# Three Helices Against a Sporulation Protein: A Study in Side-Chain Recognition

The target is YqfC, a sporulation protein from the bacterium *Ferroacidibacillus organovorans*; the chain used here may be one domain of it. The binder is a minibinder of 77 residues, built as three helices joined by short loops.

Structures and binding changes alike are computed here, and no measurement has confirmed them.

Target sequence: MRRTWRERTERFAGDVLQIPKDTLSRLPRVTLIKDMQAVVENYTGIRSYGSQEICIAFVDQELVLQGEGMEIRSIYPEEIVIEGRILATAWRN

Starting binder sequence: GEEDIVEALNMLIRFQKIATRILREPPISKEEKYELMREFVEEVRERLEEAGIPEERVERIVEGLEAALEEEIEKSQ

Modelled complex:
């Protein structure tokens, strides 16, 4: 049986794109290790990415990280790890 | 630029959700799921590199993606 990534994705692409946002997310969660690392869980996307400001999207709100030398260390399906000097966090609607 | 990087990262996020759904489907054997995962991970790698993300960053992102998808495959068995 021959299978390709594109053949499999074609079958599910319509179904996945039809899933409401609220059925795909859990509560936003941010874990900070001092000013050195942030683990952001249950995100939906990234709004902006820079060394002084990273904005992470959730279903109903955004998390803004402000700092210096920040970068995304890793991206997992349900979490993003940000490293650098994190000076402030703020939630926006 | 940074806009290209943001677009690539959001594409990765969207595709991870699709890949997770495909890898959970029951009729596919574990070996076949690993083959699909490897193909998907390579597609993601290429797109991140095209967006101008440094190779060392790309490798870390891809390693994390691969580990997460392997976990999904093992949970579905």
């Amino acid at each position: 049986m021959r299978r390709t990534w594109r053949e499999r994705t074609e079958r599910f692409a319509g179904d996945v794109l039809q899933i409401p946002k609220d059925t795909l997310s859990r509560l936003p969660r941010v874990t900070l290790i001092k000013d050195m690392q942030a683990v952001v869980e249950n995100y939906t996307g990234i709004r902006s990415y820079g060394s002084q400001e990273i904005c992470i999207a959730f279903v109903d709100q955004e998390l803004v990280l402000q700092g210096e030398g920040m970068e995304i260390r890793s991206i997992y399906p349900e979490e993003i790890v940000i490293e650098g000097r994190i000076l402030a966090t703020a939630w926006r609607n | 630029g940074e806009e290209d990087i943001v677009e690539a990262l959001n594409m990765l996020i969207r595709f991870q959700k699709i890949a997770t759904r495909i890898l959970r489907e029951p009729p596919i054997s574990k070996e076949e799921k690993y083959e699909l995962m490897r193909e998907f991970v390579e597609e993601v790698r290429e797109r991140l590199e095209e967006a101008g993300i440094p190779e060392e960053r790309v490798e870390r992102i891809v390693e994390g993606l691969e580990a997460a998808l392997e976990e999904e495959i093992e949970k579905s068995q």

How this starting design sits on the target is unclear: its predicted placement is not reliable enough to say which residues touch. Its helices carry a mixture of greasy and charged side chains, so both hydrophobic packing and charge pairing are open to it. Each design below alters the running best, and its changes are kept only if predicted binding improves.

## 1. I18P and R57E

The first design makes two changes, I18P in helix 1 and R57E in helix 3. Predicted binding is improved, and both changes are carried forward.

The complex now has a placement that can be read. Binder Pro18 packs against target Thr9 and Val16. Binder Glu57 hydrogen-bonds to target Tyr49 and, through its side chain, to the backbone of Ile72, although it also lies near Glu71, which has the same charge. The polar partners around Glu57 probably make up for that repulsion. With no dependable earlier placement to compare, and two changes made together, neither can be given the credit.

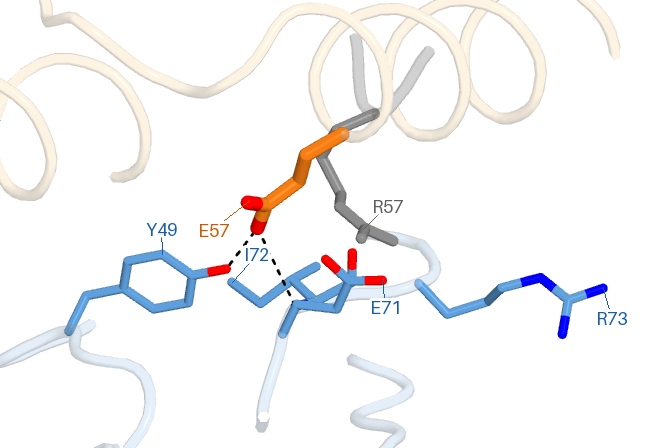
R57E in close-up, with the old side chain gray, the new one orange, and target residues Tyr49, Glu71, Ile72 and Arg73 blue. Here and below, any dashes link polar atoms that lie close in one sampled model; the text counts only contacts that most of the models share.

## 2. E43R and A68S

Here E43R alters helix 2 and A68S alters helix 3. The pair is predicted to weaken binding, so the running best stays as it was.

In the running best, binder Glu43 hydrogen-bonds to and packs on target Trp5, and forms a salt bridge with target Arg6. Binder Ala68 rests against target Tyr76. The new design has no dependable placement, so the fate of these contacts cannot be seen. Charge offers a likely reason: an arginine at position 43 would face Arg6 with a matching positive charge. The part played by A68S remains unknown.

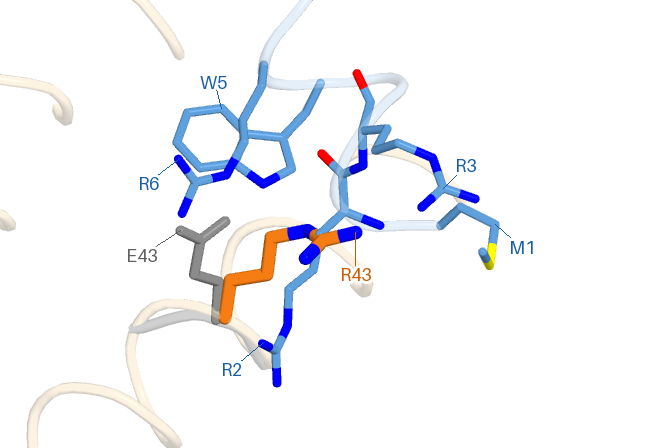
E43R laid onto the earlier design's pose, near target residues Trp5 and Arg6.

## 3. E2D, E32R and F40Y

Three changes come together: E2D in helix 1, with E32R and F40Y in helix 2. Predicted binding is reduced, and none of them is kept.

Each replaces a residue that was in contact. Binder Glu2 packs on target Tyr49 and its side chain hydrogen-bonds to that residue's backbone; binder Glu32 pairs with target Arg8; binder Phe40 packs on target Trp5. The altered complex cannot be placed with confidence. Reversing the charge opposite Arg8 is the plainest liability, but the design does not separate it from the other two changes.

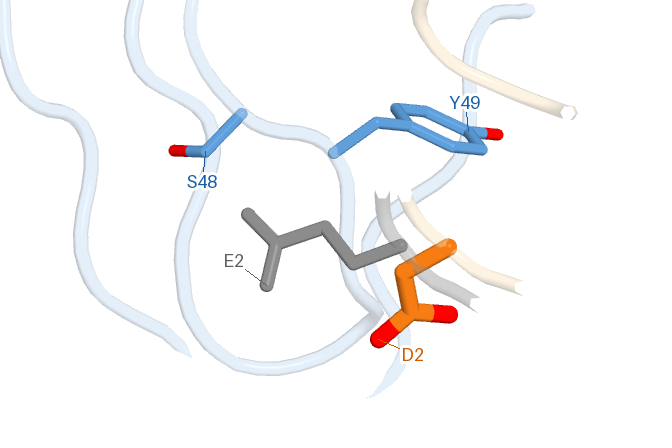
E2D in close-up, beside target residues Ser48 and Tyr49.

## 4. G64S

This design makes a single change, G64S, in helix 3. It is predicted to strengthen binding and becomes the running best.

Glycine, with no side chain, only grazes target Tyr76. Binder Ser64 packs on target Ser74 and Tyr76, and its side chain hydrogen-bonds to the backbone of Ile75. Elsewhere, binder Arg60 gains packing against target Arg73. Because G64S stands alone, the gain belongs to it, and the likely reason is that a small polar side chain adds contact where there was almost none.

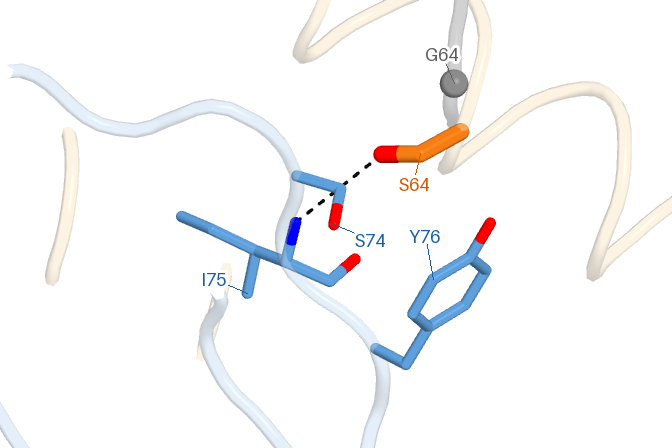
G64S in close-up, with target residues Ser74, Ile75 and Tyr76.

## 5. N10A and I13E

Both changes, N10A and I13E, fall in helix 1. Predicted binding is sharply reduced, and the running best is retained.

Before the changes, the side chain of binder Asn10 hydrogen-bonds to the backbone of target Ile46, while binder Ile13 packs among target Tyr43, Gly45 and Ile46. Afterwards the placement is no longer trustworthy. Alanine cannot replace the side-chain hydrogen bond, and glutamate puts a charge where a greasy side chain had been packing. Those losses plausibly underlie the drop, though their shares cannot be divided.

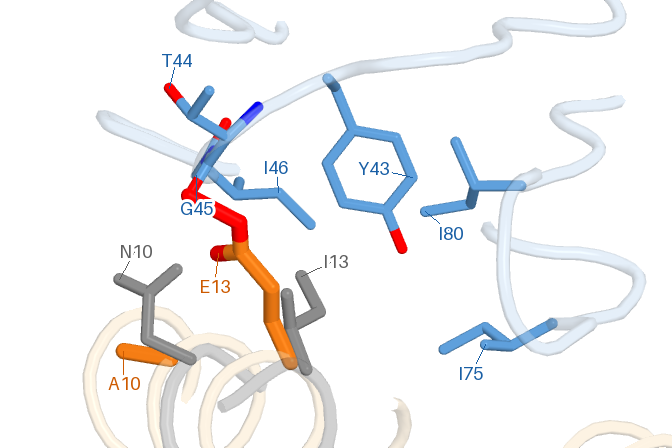
I13E and N10A in close-up, near target residues Tyr43, Gly45 and Ile46.

## 6. E2Y, I22R and S64Q

The next design combines E2Y and I22R in helix 1 with S64Q in helix 3. Together they are predicted to weaken binding by a large margin, and all three are dropped.

Binder Glu2 had been touching target Ser48 and Tyr49, with a side-chain hydrogen bond to the backbone of Tyr49. Binder Ile22 was packed against target Arg8, Thr9 and Phe12, and binder Ser64 held its place beside Ser74 and Tyr76. No reliable new contacts can be read. One likely cost is the positive charge that I22R brings close to Arg8, but three contact positions change at once, so the blame stays shared.

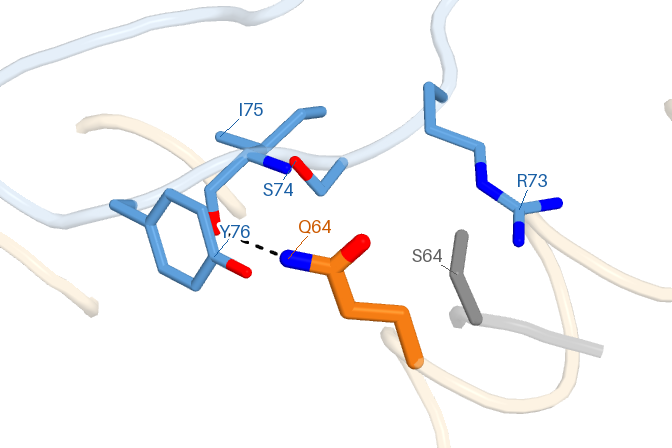
S64Q in close-up, with target residues Ser74, Ile75 and Tyr76.

## 7. E42W and R60D

E42W changes helix 2 and R60D changes helix 3. Predicted binding is essentially unchanged, so neither is carried forward.

Position 42 has no steady contact with the target as either glutamate or tryptophan. At position 60, binder Arg60 pairs with target Glu71 but lies near the like-charged Arg73. Asp60 turns this around, pairing with Arg73 and lying near Glu71. One favorable and one unfavorable charge relationship are exchanged for another of each, which may be why little is gained. Binder Phe15 also loses its packing on target Val16.

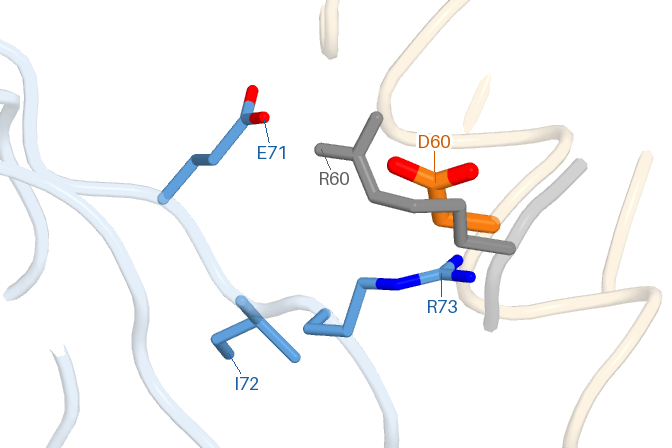
R60D in close-up, between target residues Glu71 and Arg73.

## 8. L65N

The only change is L65N, in helix 3. Predicted binding is reduced, and Leu65 stays.

Binder Leu65 makes no steady contact with the target, and Asn65 does little more than brush Ile75. Nearby shifts are mixed: binder Pro18 gains packing on target Phe12, while binder Phe15 loses its contact with Val16. These contacts do not clearly explain the result. Leucine may instead serve the binder's own packing, a role that polar asparagine would fill less well.

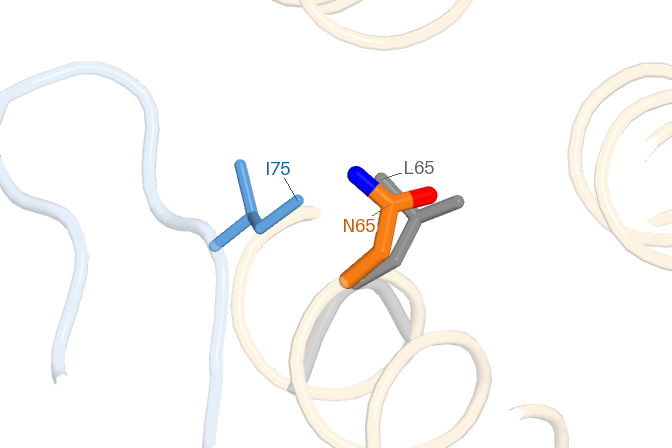
L65N in close-up, with target residue Ile75.

## 9. L9A and E57D

This design pairs L9A in helix 1 with E57D in helix 3. Predicted binding falls steeply, and the running best does not move.

Binder Leu9 packs on target Ile46, Tyr49 and Ile72. Binder Glu57 hydrogen-bonds to Tyr49 and to the backbone of Ile72. Both new side chains are shorter than the ones they replace, so a loss of reach and packing is a reasonable explanation. The new placement is too uncertain to show it directly, and the two changes cannot be told apart.

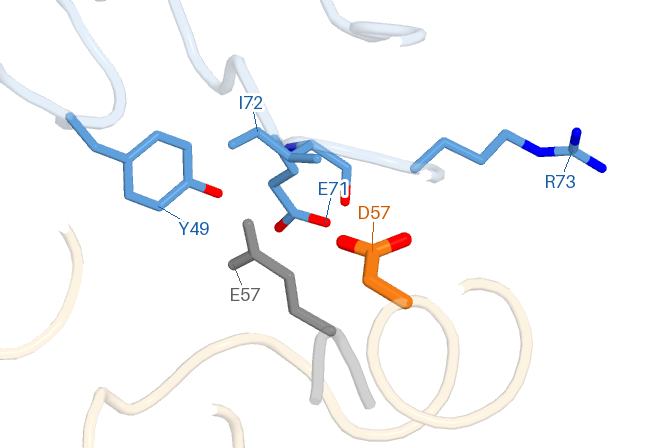
E57D in close-up, around target residues Tyr49, Glu71 and Ile72.

## 10. A19M

A single change, A19M, is made in helix 1. Predicted binding is greatly improved, and Met19 joins the running best.

Binder Ala19 only skims target Thr9. Met19 packs on both Thr9 and Trp5. Its neighbors resettle too: binder Phe15 leaves target Val16 for Thr9 and Ala13, and binder Pro18 exchanges Val16 for Phe12. With no other change present, the improvement can be assigned to A19M. A longer hydrophobic side chain probably fills space that alanine left open beside the aromatic Trp5.

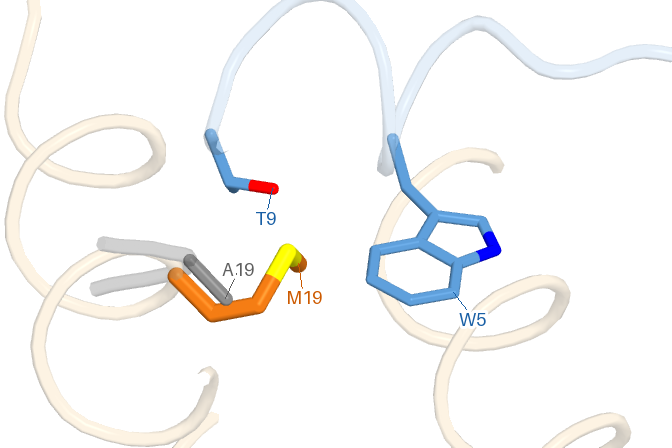
A19M in close-up, with target residues Trp5 and Thr9.

## 11. L9F, M19L and E57H

L9F and M19L alter helix 1, and E57H alters helix 3. The combination leaves predicted binding about where it was, and the running best is kept.

Binder Phe9 still packs on target Tyr49 and Ile72, but trades Ile46 for Ile75. Leu19 keeps Thr9 and loses Trp5. His57 keeps its hydrogen bond to the backbone of Ile72 but loses the one to Tyr49. Elsewhere, binder Met11 reaches Trp5 and Ile13 reaches Ile75, while Phe15 gives up Thr9 and Ser64 gives up Ser74. Gains and losses may roughly cancel.

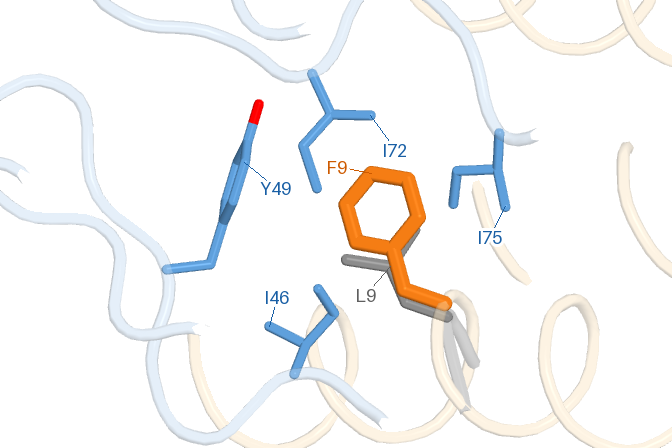
L9F in close-up, among target residues Ile46, Tyr49, Ile72 and Ile75.

## 12. Q16N, E57Q and R60N

Q16N sits in helix 1, E57Q and R60N in helix 3. Predicted binding is improved, and all three changes enter the running best.

Binder Asn16 gains a hydrogen bond to target Tyr43 and keeps its packing on Pro77, though the earlier contacts with Ile75 and Tyr76 go. Gln57 retains the hydrogen bonds to Tyr49 and to the backbone of Ile72. Asn60 gives up the salt bridge with Glu71 for a hydrogen bond to Arg73. Binder Thr20 gains Pro77, while Ala68 loses Tyr76. A plausible benefit is that neutral Gln57 no longer repels Glu71, but the three changes are not separated.

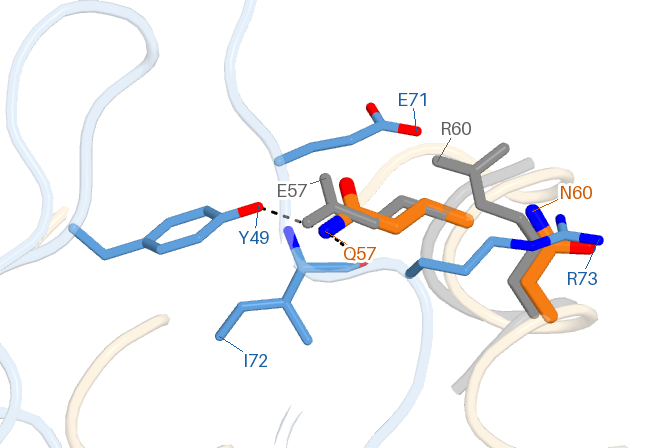
E57Q and R60N in close-up, with target residues Tyr49, Glu71, Ile72 and Arg73.

## 13. L12I, N16H and R21Y

All three changes, L12I, N16H and R21Y, lie in helix 1. They are predicted to weaken binding and are not kept.

Binder Ile12 still packs on target Ile75, as Leu12 did, and Tyr21 still packs on Phe12 while adding Ile19. His16 gains Tyr76 and keeps Pro77, but loses the hydrogen bond to Tyr43. Binder Leu9 also loses Ile46, and Thr20 loses Pro77. The lost polar contact at position 16 may contribute, but no single change can be held responsible.

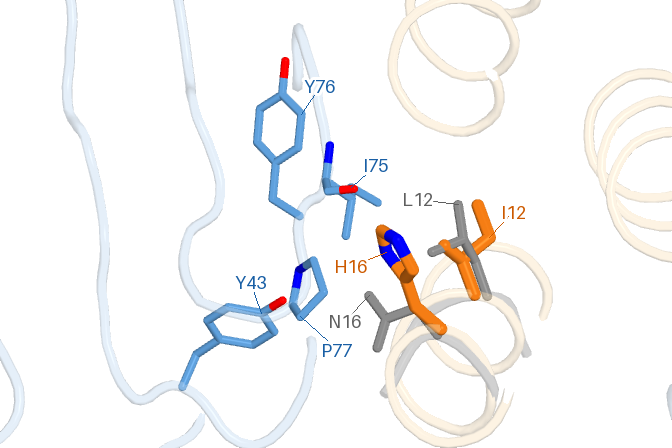
N16H and L12I in close-up, near target residues Tyr43, Ile75, Tyr76 and Pro77.

## 14. L12Q, E32K and Q57V

This design brings together L12Q in helix 1, E32K in helix 2 and Q57V in helix 3. Predicted binding is reduced, so the running best stands.

Gln12 still touches target Ile75. Lys32, however, only grazes Thr4 and Arg8, where Glu32 had formed a salt bridge with Arg8. Val57 packs on Glu71 but makes neither of the hydrogen bonds of Gln57. Binder Ile61 gains Ile75, yet contacts from Glu2, Asn16 and Ile28 are lost. The shared reason may be lost polar pairing: lysine has the wrong charge for Arg8, and valine has no polar group to offer.

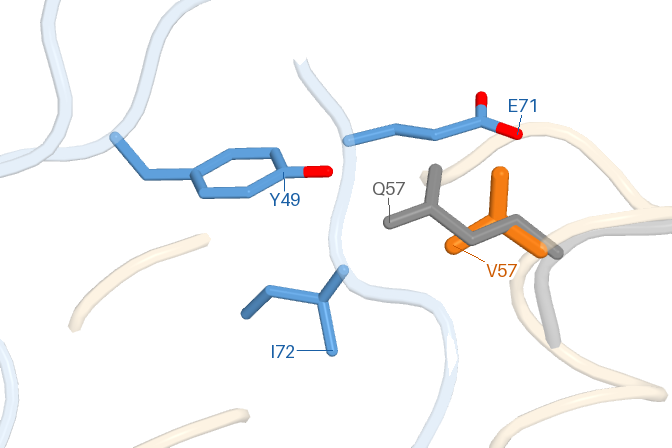
Q57V in close-up, with target residues Tyr49, Glu71 and Ile72.

## 15. E56H

One change is made, E56H, in helix 3. Predicted binding is unchanged to any meaningful degree, and Glu56 remains.

Glu56 has no steady target contact, whereas His56 hydrogen-bonds to and packs on target Glu71. The visible contacts therefore improve without a matching predicted gain, and they do not explain why. A new contact is not, by itself, evidence of stronger binding.

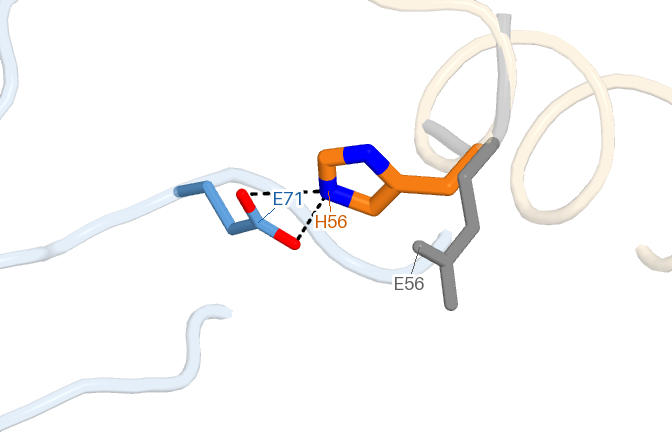
E56H in close-up, beside target residue Glu71.

## 16. T20V and E43D

T20V changes helix 1 and E43D changes helix 2. Predicted binding is again much the same, and neither change is adopted.

Val20 packs on target Pro77 just as Thr20 did. Asp43 keeps its hydrogen bond and packing with Trp5 but loses the salt bridge to Arg6, perhaps because its side chain is shorter. Binder Ala68 regains contact with Tyr76, which may offset some of that loss.

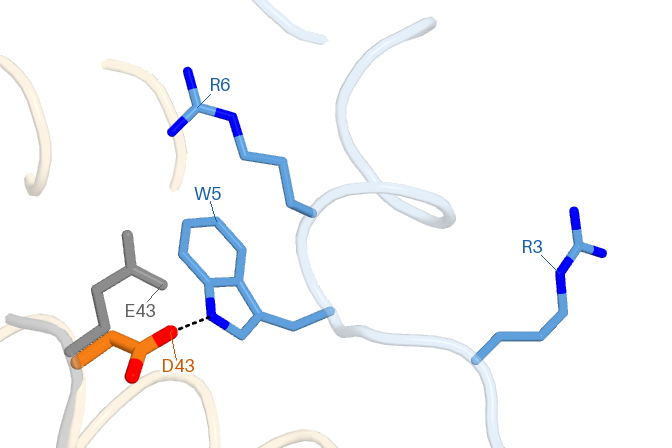
E43D in close-up, with target residues Trp5 and Arg6.

## The final design

The best design is the one reached with Q16N, E57Q and R60N, which also carries I18P, G64S and A19M. Its predicted binding is greatly improved over the start, and its modelled placement is confident.

Final binder sequence: GEEDIVEALNMLIRFNKPMTRILREPPISKEEKYELMREFVEEVRERLEEAGIPEEQVENIVESLEAALEEEIEKSQ

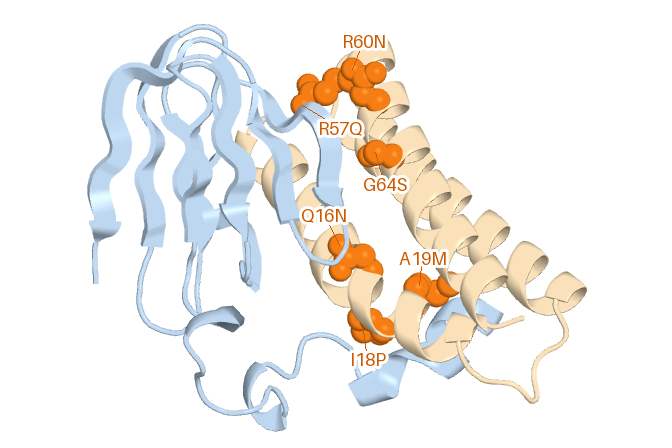
The whole final complex, with the target pale blue, the binder pale orange, and the side chains that differ from the start shown as orange spheres.

## What this target wants from a binder

The predictions favor a greasy face on helix 1. Leu9 and Ile13 pack around target Ile46, and Ile22 around Thr9 and Phe12. Alanine at 9, glutamate at 13 and arginine at 22 all appear in designs with large predicted losses, though always with other changes. Phenylalanine at 9 is tolerated in one combination. The clearest lesson is at position 19, where methionine alone brings a large predicted gain beside Trp5 and Thr9.

The target's Arg6 and Arg8 favor acidic partners. Glu43 and Glu32 supply them, and designs that place a positive charge at either position are predicted to bind less well. Aspartate at 43 appears tolerable.

Along helix 3, position 57 suits a side chain that can hydrogen-bond to both Tyr49 and the backbone of Ile72. Glutamate and glutamine do so; valine does not. Position 64 favors small, polar serine over glycine, while the larger glutamine appears only in a poor combination. Position 60 accepts several polar side chains, and asparagine belongs to the best design. Leu65 is worth keeping even without a steady target contact.

On these predictions, the things to avoid are charges buried among greasy contacts, positive charges facing Arg6 or Arg8, and trimmed side chains where reach matters.